Swapping Residues on a Helical Minibinder for a Cryptococcus ABM Domain

The target is an ABM domain-containing protein from the fungus Cryptococcus; the chain used here may be only one domain of it. The binder is a 67-residue minibinder built mostly of helices. Both chains are numbered from their first residue.

Target sequence: MVHTIIAHFHARPESAQEIKDILKEGAALYVKDKGTINWYVMHDHEDSTKFYAVERYESRAAVDVHINNPFFKHFCDFVGPRLVTPMTITQTEEF
Starting binder sequence: EEEDEANRENLLAILKYLARLDSSISPEDIAEAESMSSDDIFALIKRLLKRRNAGSREEDEEEEEEE

Predicted structure:
């Protein structure tokens, strides 16, 4: 059972490049976590300050692994103050 | 500074997401987190993950997949 979510990050304009960079770095690290299938990063076609991460996990246990990644806390600490609004998460179903 | 407030809001969003995945995370858990610092919310999230795996577990960041 694949767990798929879309995380939304609305970066402050002056921090957009930093957010893009840490998303790319995070994706490269998180994809190595056991049970992480994919960790794709992108920004909105019409607003390059709006970023999306499409995160695919094999199971709920893999989500736990992701949260326990040492980089996860640092990622949150870095990203939080650089957002216009809090990160939001869209729960999805793959078909 | 404002850094802790922004971090708190992001961690609360993560907690709320986990609660939608896991019915063992209650509205009371979320309410408790709303008065916590970002570090305490992160610790709460890890504690809730451990609680779900209660049966055989260890308190540590190395044993339980991740922090």
């Amino acid at each position: 059972m694949v767990h798929t979510i879309i995380a939304h990050f609305h970066a402050r304009p002056e921090s957009a490049q930093e957010i893009k960079d840490i998303l790319k770095e995070g994706a490269a690290l998180y994809v190595k976590d056991k049970g992480t299938i994919n960790w794709y990063v992108m920004h909105d076609h019409e607003d390059s300050t709006k970023f999306y991460a499409v995160e695919r996990y094999e199971s709920r246990a893999a989500v736990d692994v992701h949260i326990n990644n040492p980089f996860f806390k640092h990622f949150c600490d870095f990203v939080g103050p650089r957002l216009v609004t809090p990160m939001t998460i869209t729960q999805t179903e793959e078909f | 500074e404002e850094e802790d407030e922004a971090n708190r809001e992001n961690l609360l969003a993560i907690l709320k997401y986990l609660a939608r995945l896991d019915s063992s995370i209650s509205p009371e858990d979320i309410a408790e987190a709303e008065s916590m610092s970002s570090d305490d919310i992160f610790a709460l999230i890890k504690r809730l993950l451990k609680r779900r795996n209660a049966g055989s577990r260890e308190e540590d960041e190395e044993e339980e997949e991740e922090e």

The site on the target combines three kinds of surface. Strand residues Ile5 and Ile89 give it a greasy patch. Helix residues such as Arg60, Asp64, Ile67, Phe72, Lys73 and Asp77 mix charge with hydrophobic surface. A loop running through Pro86 and Met87 borders both. The starting binder lays its helix 1 along much of this site, with Ile14 on target Phe72 and Met87, Tyr17 on Ile5 and Ile89, and Leu18 on Ile67. Its helix 3 adds Phe42 on Phe72 and Lys73, and Leu49 on Asp64 and Ile67.

Every structure and every outcome below was computed, not measured in a laboratory.

Each mutant was made from the parent sequence, meaning the best design up to that point, and replaced it only if it was predicted to do better. Each paragraph names the swaps before the result, so the reader can pause there and guess.

1. The first mutant carried E66D, in the loop at the binder's far C-terminal end. Glu66 had no steady contact with the target. The swap keeps the negative charge and shortens the side chain by one carbon. There was no real predicted change, and the parent sequence stayed as it was. Asp66 found no steady contact either. The likely reason is simply that this residue lies away from the interface in both versions.

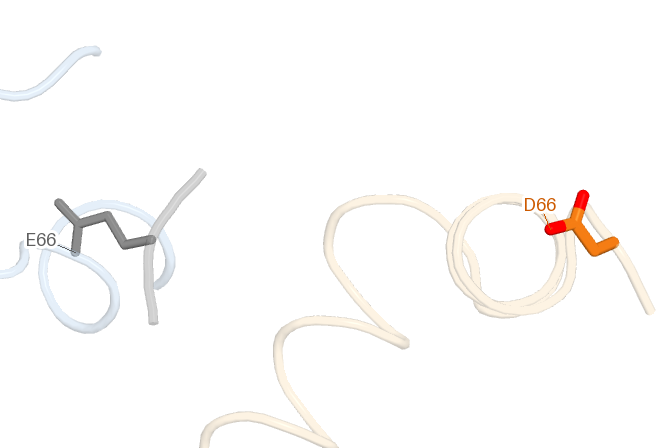
Close-up of E66D, with the old side chain in gray and the new one in orange (target residues, where drawn, are blue); no target residue is close enough to appear. These views use one predicted model apiece and draw its polar contacts as dashes; some don't hold up in repeat predictions, and the text doesn't count them.

2. Next came Y17M, in the middle of helix 1. Tyr17 had packed on the target's strand residues Ile5 and Ile89. The swap trades an aromatic ring with a polar hydroxyl for a flexible, nonpolar chain. The mutant showed a clear predicted gain and became the parent sequence. Met17 packed on Ile5, Val63, Ile89 and Gln91, and its backbone formed an H-bond to Gln91. Nearby, binder Arg20 now packed on Gln91 and Lys46 formed an H-bond to Asn68, while binder Asn7 lost its H-bond to Asp77. A plausible reading is that a flexible nonpolar side chain suits this largely hydrophobic patch better than tyrosine does.

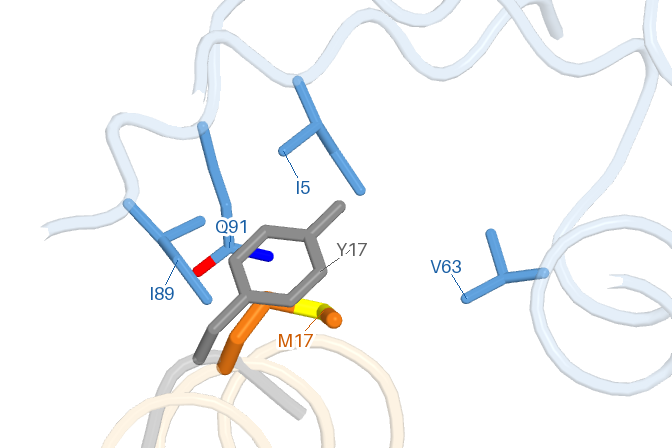
Close-up of Y17M with target residues Ile5, Val63, Ile89 and Gln91.

3. The swap E63P returned to the C-terminal tail. Glu63 had made no steady contact with the target, and proline removes its charge and stiffens the local backbone. The predicted result was level with the parent sequence, which was kept. Pro63 made only a slight contact with target Lys34. With so little contact before or after, the tail probably had little influence on the interface here.

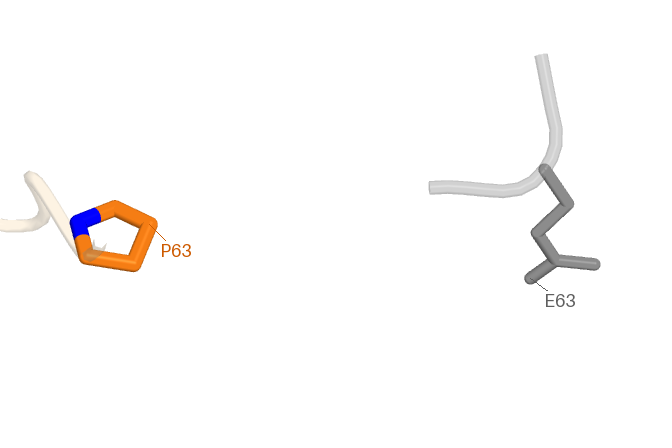
Close-up of E63P, with the old binder laid onto the new pose; no target residue is close enough to be drawn.

4. Two swaps were made together: A13V + D22F. Ala13, on helix 1, had touched target Met87 and Ile89 only lightly. Asp22, in the loop after that helix, had formed a salt bridge with target Arg60. The pair brought a predicted gain, and both swaps were carried forward. Val13 now packed on Ile89, and Phe22 packed on Arg60 in place of the salt bridge. Some contacts went the other way: Lys46 lost its H-bond to Asn68, and binder Arg52 no longer sat against Arg60. Valine's larger nonpolar side chain may fill space beside Ile89 that alanine left open, but this mutant alone cannot divide the gain between the two positions.

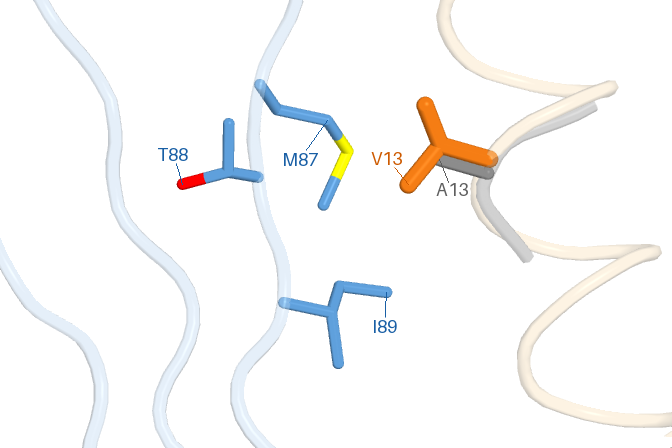
Close-up of A13V with target residues Met87, Thr88 and Ile89.

5. N7R changed a residue near the start of helix 1. In the parent sequence, Asn7 made only light contacts with target Cys76, Asp77, Gly80 and Pro81. Arginine is longer and positively charged, and Asp77 is negative. Even so, the prediction barely moved, and the swap was not kept. Arg7 packed on Asp77 and Pro81, but no salt bridge appeared, and neighboring Ala6 lost its packing on Gly80. The new contacts may have been offset by the lost one.

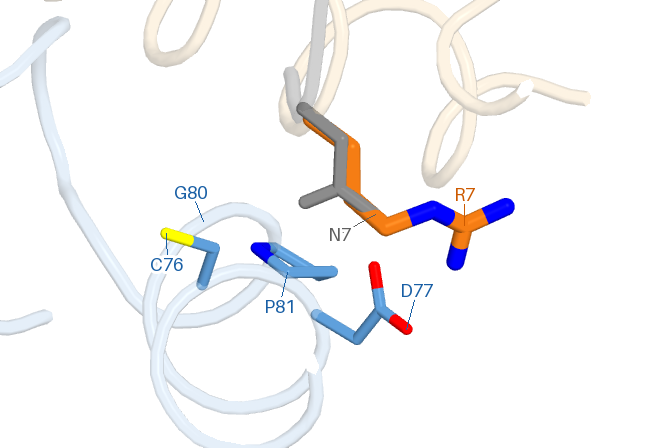
Close-up of N7R with target residues Cys76, Asp77, Gly80 and Pro81.

6. One residue earlier on the same helix, the swap was A6M. Ala6 had packed on target Gly80 and nothing else. This mutant was a predicted gain and became the parent sequence. Met6 still packed on Gly80 and also reached Leu83, Thr85 and Pro86 in the target's loop. One less welcome change was that binder Asp39 came close to target Asp77, which carries the same charge. The gain probably reflects the added nonpolar surface of a longer side chain.

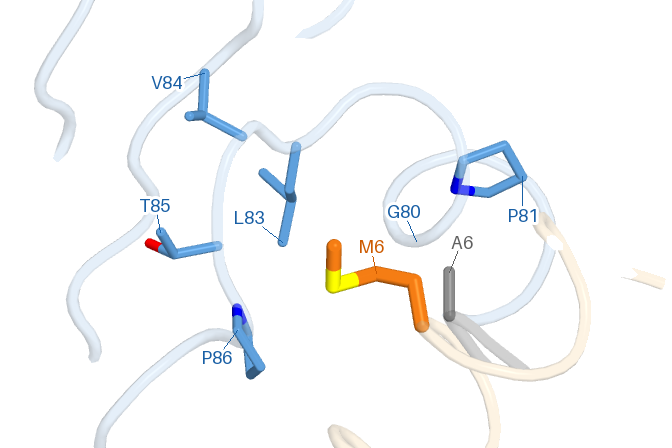
Close-up of A6M with target residues Gly80, Pro81, Leu83, Val84, Thr85 and Pro86.

7. E64D tested the acidic tail once more. Binder Glu64 had no steady contact with the target, and the swap again preserves charge while trimming length. No meaningful predicted difference followed, so the parent sequence stood. The new binder Asp64 also had no steady contact. Elsewhere, binder Arg52 formed a salt bridge with the target's own Asp64, yet the overall prediction did not improve. The contacts do not say why.

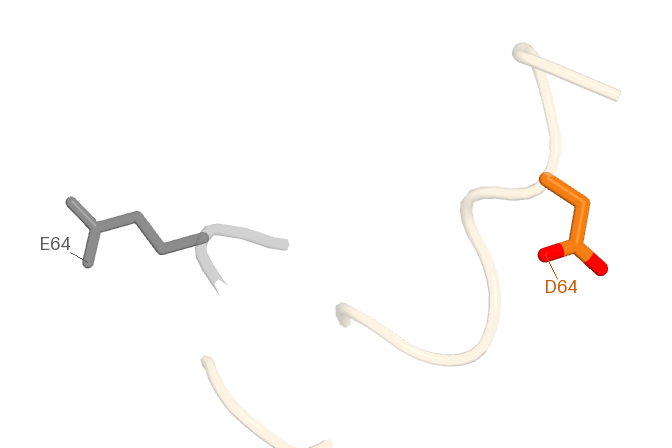
Close-up of E64D, with the old binder laid onto the new pose; no target residue is close enough to be drawn.

8. The next mutant joined two swaps in the center of helix 1: I14L + L18Y. Ile14 had packed on target Phe72 and Met87, and Leu18 on target Ile67. The outcome was a large predicted loss, and both swaps were dropped. The prediction no longer placed the binder reliably on the target, so no new contacts can be described. Leucine is close to isoleucine in size and polarity, whereas tyrosine is bulkier than leucine and adds a polar hydroxyl, so L18Y is the more drastic change on paper. The two were never separated, however, and the blame remains shared.

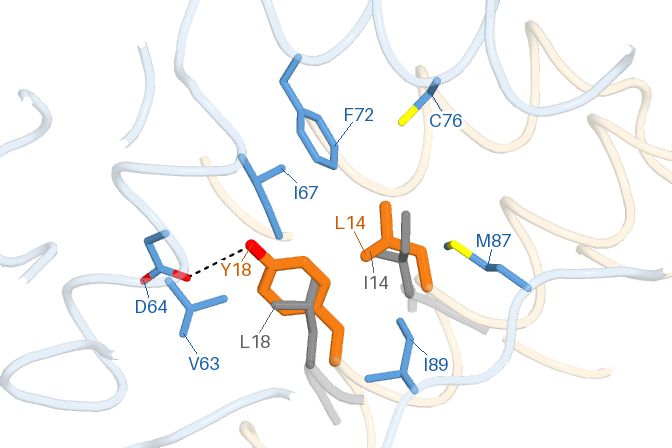
Close-up of I14L + L18Y with target residues Val63, Asp64, Ile67, Phe72, Cys76, Met87 and Ile89.

9. E3D took the work back to the start of helix 1. Glu3 had packed on target Pro81. Aspartate carries the same charge on a shorter side chain. The mutant was predicted to perform about as well as the parent sequence, which did not change. Asp3 also packed on Pro81, so the two acids seem interchangeable in this setting.

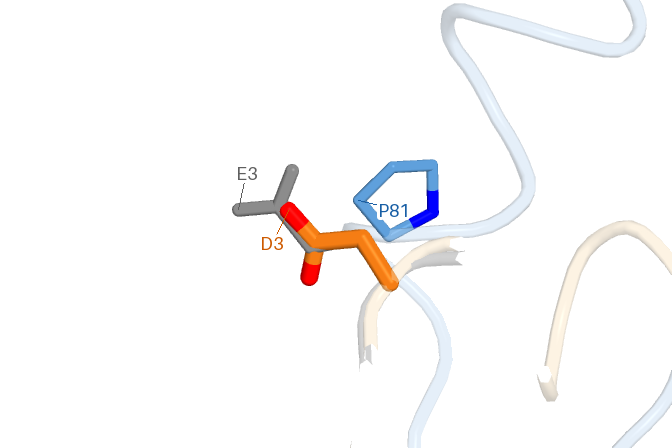
Close-up of E3D with target residue Pro81.

10. Another pair followed: M6Q + N53Q. Met6 had packed on target Gly80, Leu83, Thr85 and Pro86. Asn53, on helix 3, had formed an H-bond to target Asp64. Together the swaps gave a predicted loss, and neither was kept. Gln6 packed only on Pro81, giving up all four of methionine's partners. Gln53 packed on Asp64 but no longer formed the H-bond. Asp39 also moved out of the close range of target Asp77. Putting a polar amide where a nonpolar chain had met the loop is a likely contributor, though the pairing leaves the share of each swap open.

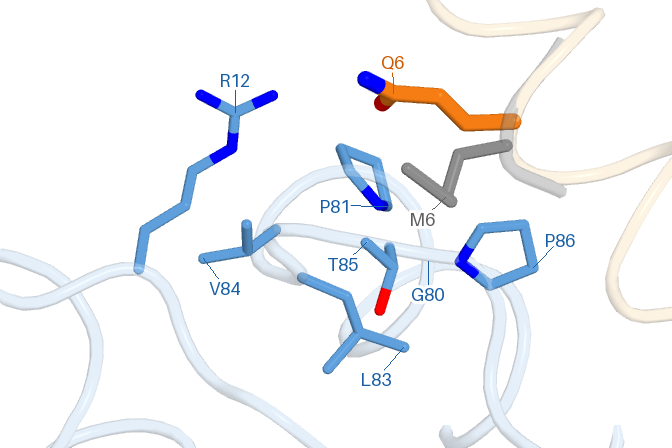
Close-up of M6Q with target residues Arg12, Gly80, Pro81, Leu83, Val84, Thr85 and Pro86.

11. F22D restored the starting residue at position 22 while leaving Val13 in place. Phe22 had packed on target Arg60. The prediction came out nearly even, and the parent sequence kept its phenylalanine. Asp22 touched Arg60 only lightly, without the salt bridge seen at the start. Around it, contacts shifted both ways: Val13 packed on Met87, Lys46 formed an H-bond to Asn68 and Arg52 a salt bridge with Asp64, while Leu21 lost its packing on Val63 and Asn53 its H-bond to Asp64. Since undoing D22F cost little, the gain from the earlier pair leans toward Val13, with the caution that Met6 had joined the design in between.

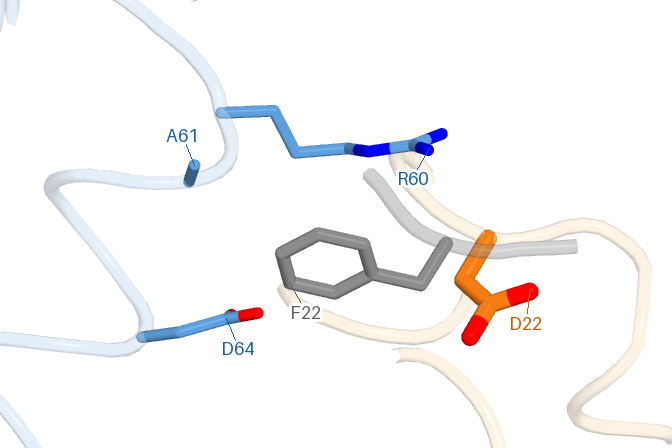
Close-up of F22D with target residues Arg60, Ala61 and Asp64.

12. N53R was tried alone on helix 3. Asn53 had formed an H-bond to target Asp64. The mutant earned a predicted gain and became the parent sequence. Arg53 packed on Asp64 and formed a salt bridge with it. Binder Arg52 also formed a salt bridge with Asp64, and Val13 now packed on Met87. The simplest explanation is charge: a positive side chain suits the negative Asp64 better than a neutral amide.

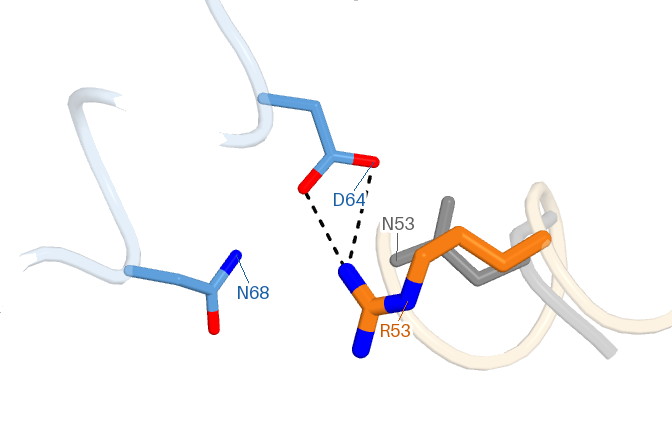
Close-up of N53R with target residues Asp64 and Asn68.

13. Two swaps on helix 1 came together: N7I + L11Y. Asn7 had made light contacts with target Cys76, Asp77, Gly80 and Pro81, and Leu11 had brushed against Cys76. The pair was predicted to be roughly equal to the parent sequence, and it was set aside. That is a little surprising, because the contacts looked richer. Ile7 packed on Asp77 and Pro81, while Tyr11 packed on Cys76 and formed an H-bond to Asp77. Glu3 regained packing on Pro81, and Asp39 no longer crowded Asp77. The contacts do not explain why none of this registered as a gain.

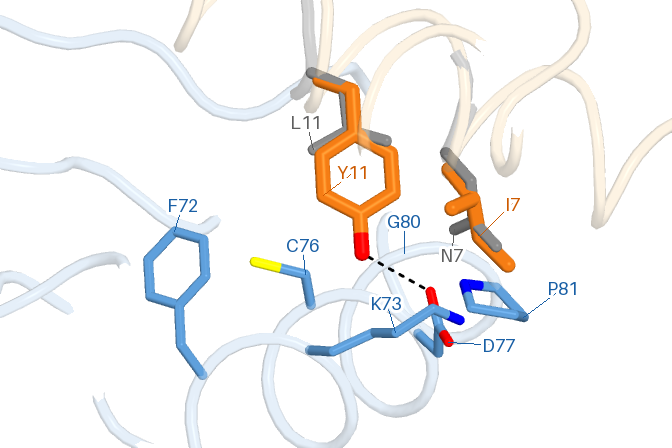
Close-up of N7I + L11Y with target residues Phe72, Lys73, Cys76, Asp77, Gly80 and Pro81.

14. E66D was repeated, now in a parent sequence that had changed at several positions. Glu66 still lacked any steady contact with the target. Once more the prediction held steady, and the swap was not adopted. Asp66 made no steady contact either, which fits a residue lying outside the interface.

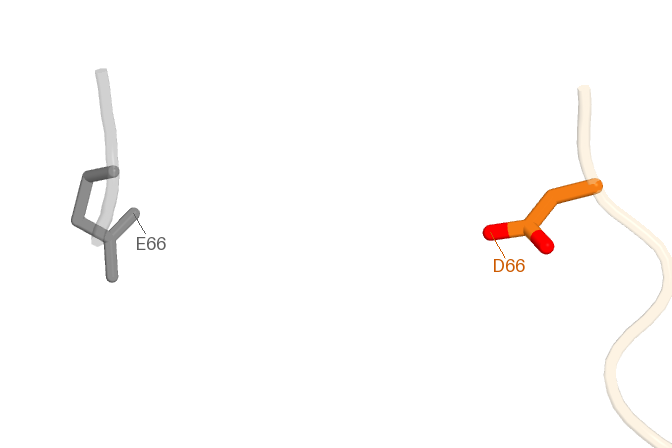
Close-up of E66D in the later parent sequence, with the old binder laid onto the new pose; no target residue is close enough to be drawn.

15. Four swaps were combined: E2P + E3D + L11Y + E66D. In this parent sequence, Glu2, Glu3 and Glu66 had no steady target contacts, and Leu11 touched Cys76 only lightly. The combination gave a predicted gain, and all four swaps were carried forward. Asp3 packed on Pro81, and Tyr11 packed on Cys76 and formed an H-bond to Asp77. Pro2 and Asp66 made no steady contact. Tyrosine's pairing of an aromatic ring with a polar group may suit this spot, but the credit cannot be assigned. E3D and E66D had each changed little alone in earlier parents, L11Y had shown no gain alongside N7I, and E2P was never tested alone.

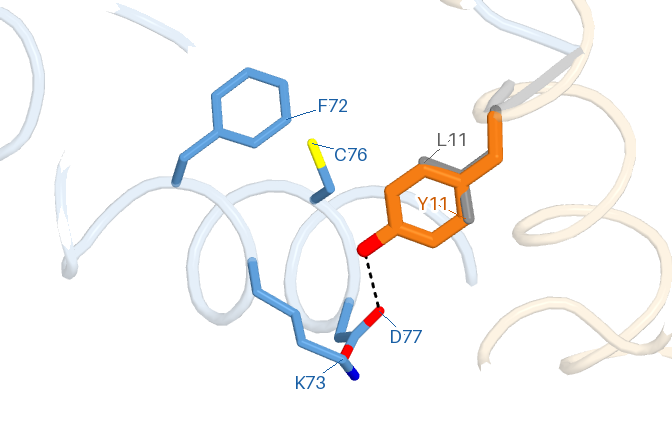
Close-up of L11Y with target residues Phe72, Lys73, Cys76 and Asp77.

16. E64D was also tried again in the new parent sequence. Binder Glu64 remained without a steady contact. The swap left the prediction essentially where it was, so glutamate stayed. Asp64 on the binder made no steady contact, and a shorter acid in an unengaged tail would be expected to matter little.

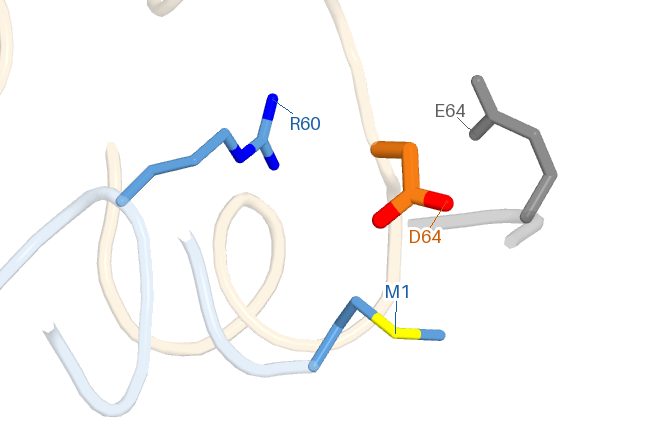
Close-up of E64D, with the old binder laid onto the new pose and target residues Met1 and Arg60 drawn.

17. R53L replaced the arginine on helix 3 with a nonpolar side chain. Arg53 had packed on target Asp64 and formed a salt bridge with it. The result was a predicted loss, and arginine was retained. Leu53 made no steady target contact, and Lys46 lost its packing on Asn68. Leucine has no charge to offer Asp64, which probably accounts for at least part of the loss.

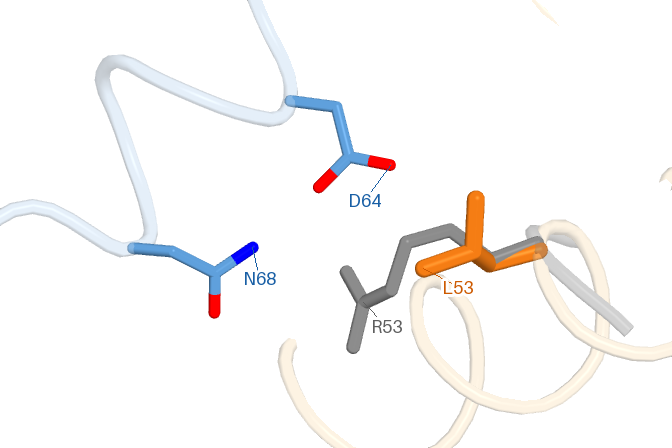
Close-up of R53L with target residues Asp64 and Asn68.

The best design overall is therefore the one that entered with the four-swap combination. Compared with the starting binder, it shows a large predicted gain, and its interface is predicted with confidence.

Final binder sequence: EPDDEMNRENYLVILKMLARLFSSISPEDIAEAESMSSDDIFALIKRLLKRRRAGSREEDEEEEEDE

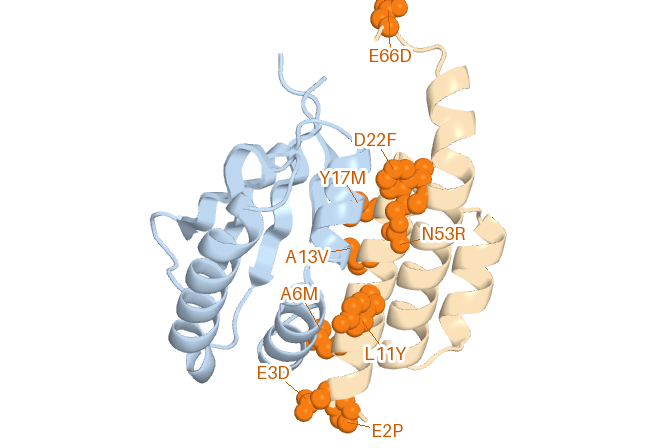
The whole final complex, with the target in pale blue, the binder in pale orange, and the side chains that differ from the start shown as orange spheres.

What this target wants from a binder

The predictions favor a helix 1 that presents nonpolar side chains to the strands and the neighboring loop. Position 17 is the clearest case on the strands, where methionine was preferred to tyrosine. At position 6, methionine was preferred to alanine, since it reaches the loop around Leu83 to Pro86. Glutamine there appeared only in a losing pair, so a polar residue is suspect but not proven harmful. Valine at position 13 probably helps beside Met87 and Ile89.

On helix 3, position 53 calls for a positive charge facing target Asp64. Arginine improved on asparagine, and replacing that arginine with leucine brought a loss, each tested as a single swap.

Positions 14 and 18 are best left as isoleucine and leucine, at least until their swaps are tried separately, because changing both together was the costliest move. Tyrosine at position 11 makes attractive contacts with Cys76 and Asp77, but its own value is unsettled.

Other positions look tolerant. Aspartate and phenylalanine were nearly even at position 22, either acid served at position 3, and arginine at position 7 changed little. Single swaps in the tail, at 63, 64 and 66, did not move the prediction, so effort is better spent on the helices. The things to avoid are disturbing the nonpolar center of helix 1 and leaving Asp64 without a positive partner.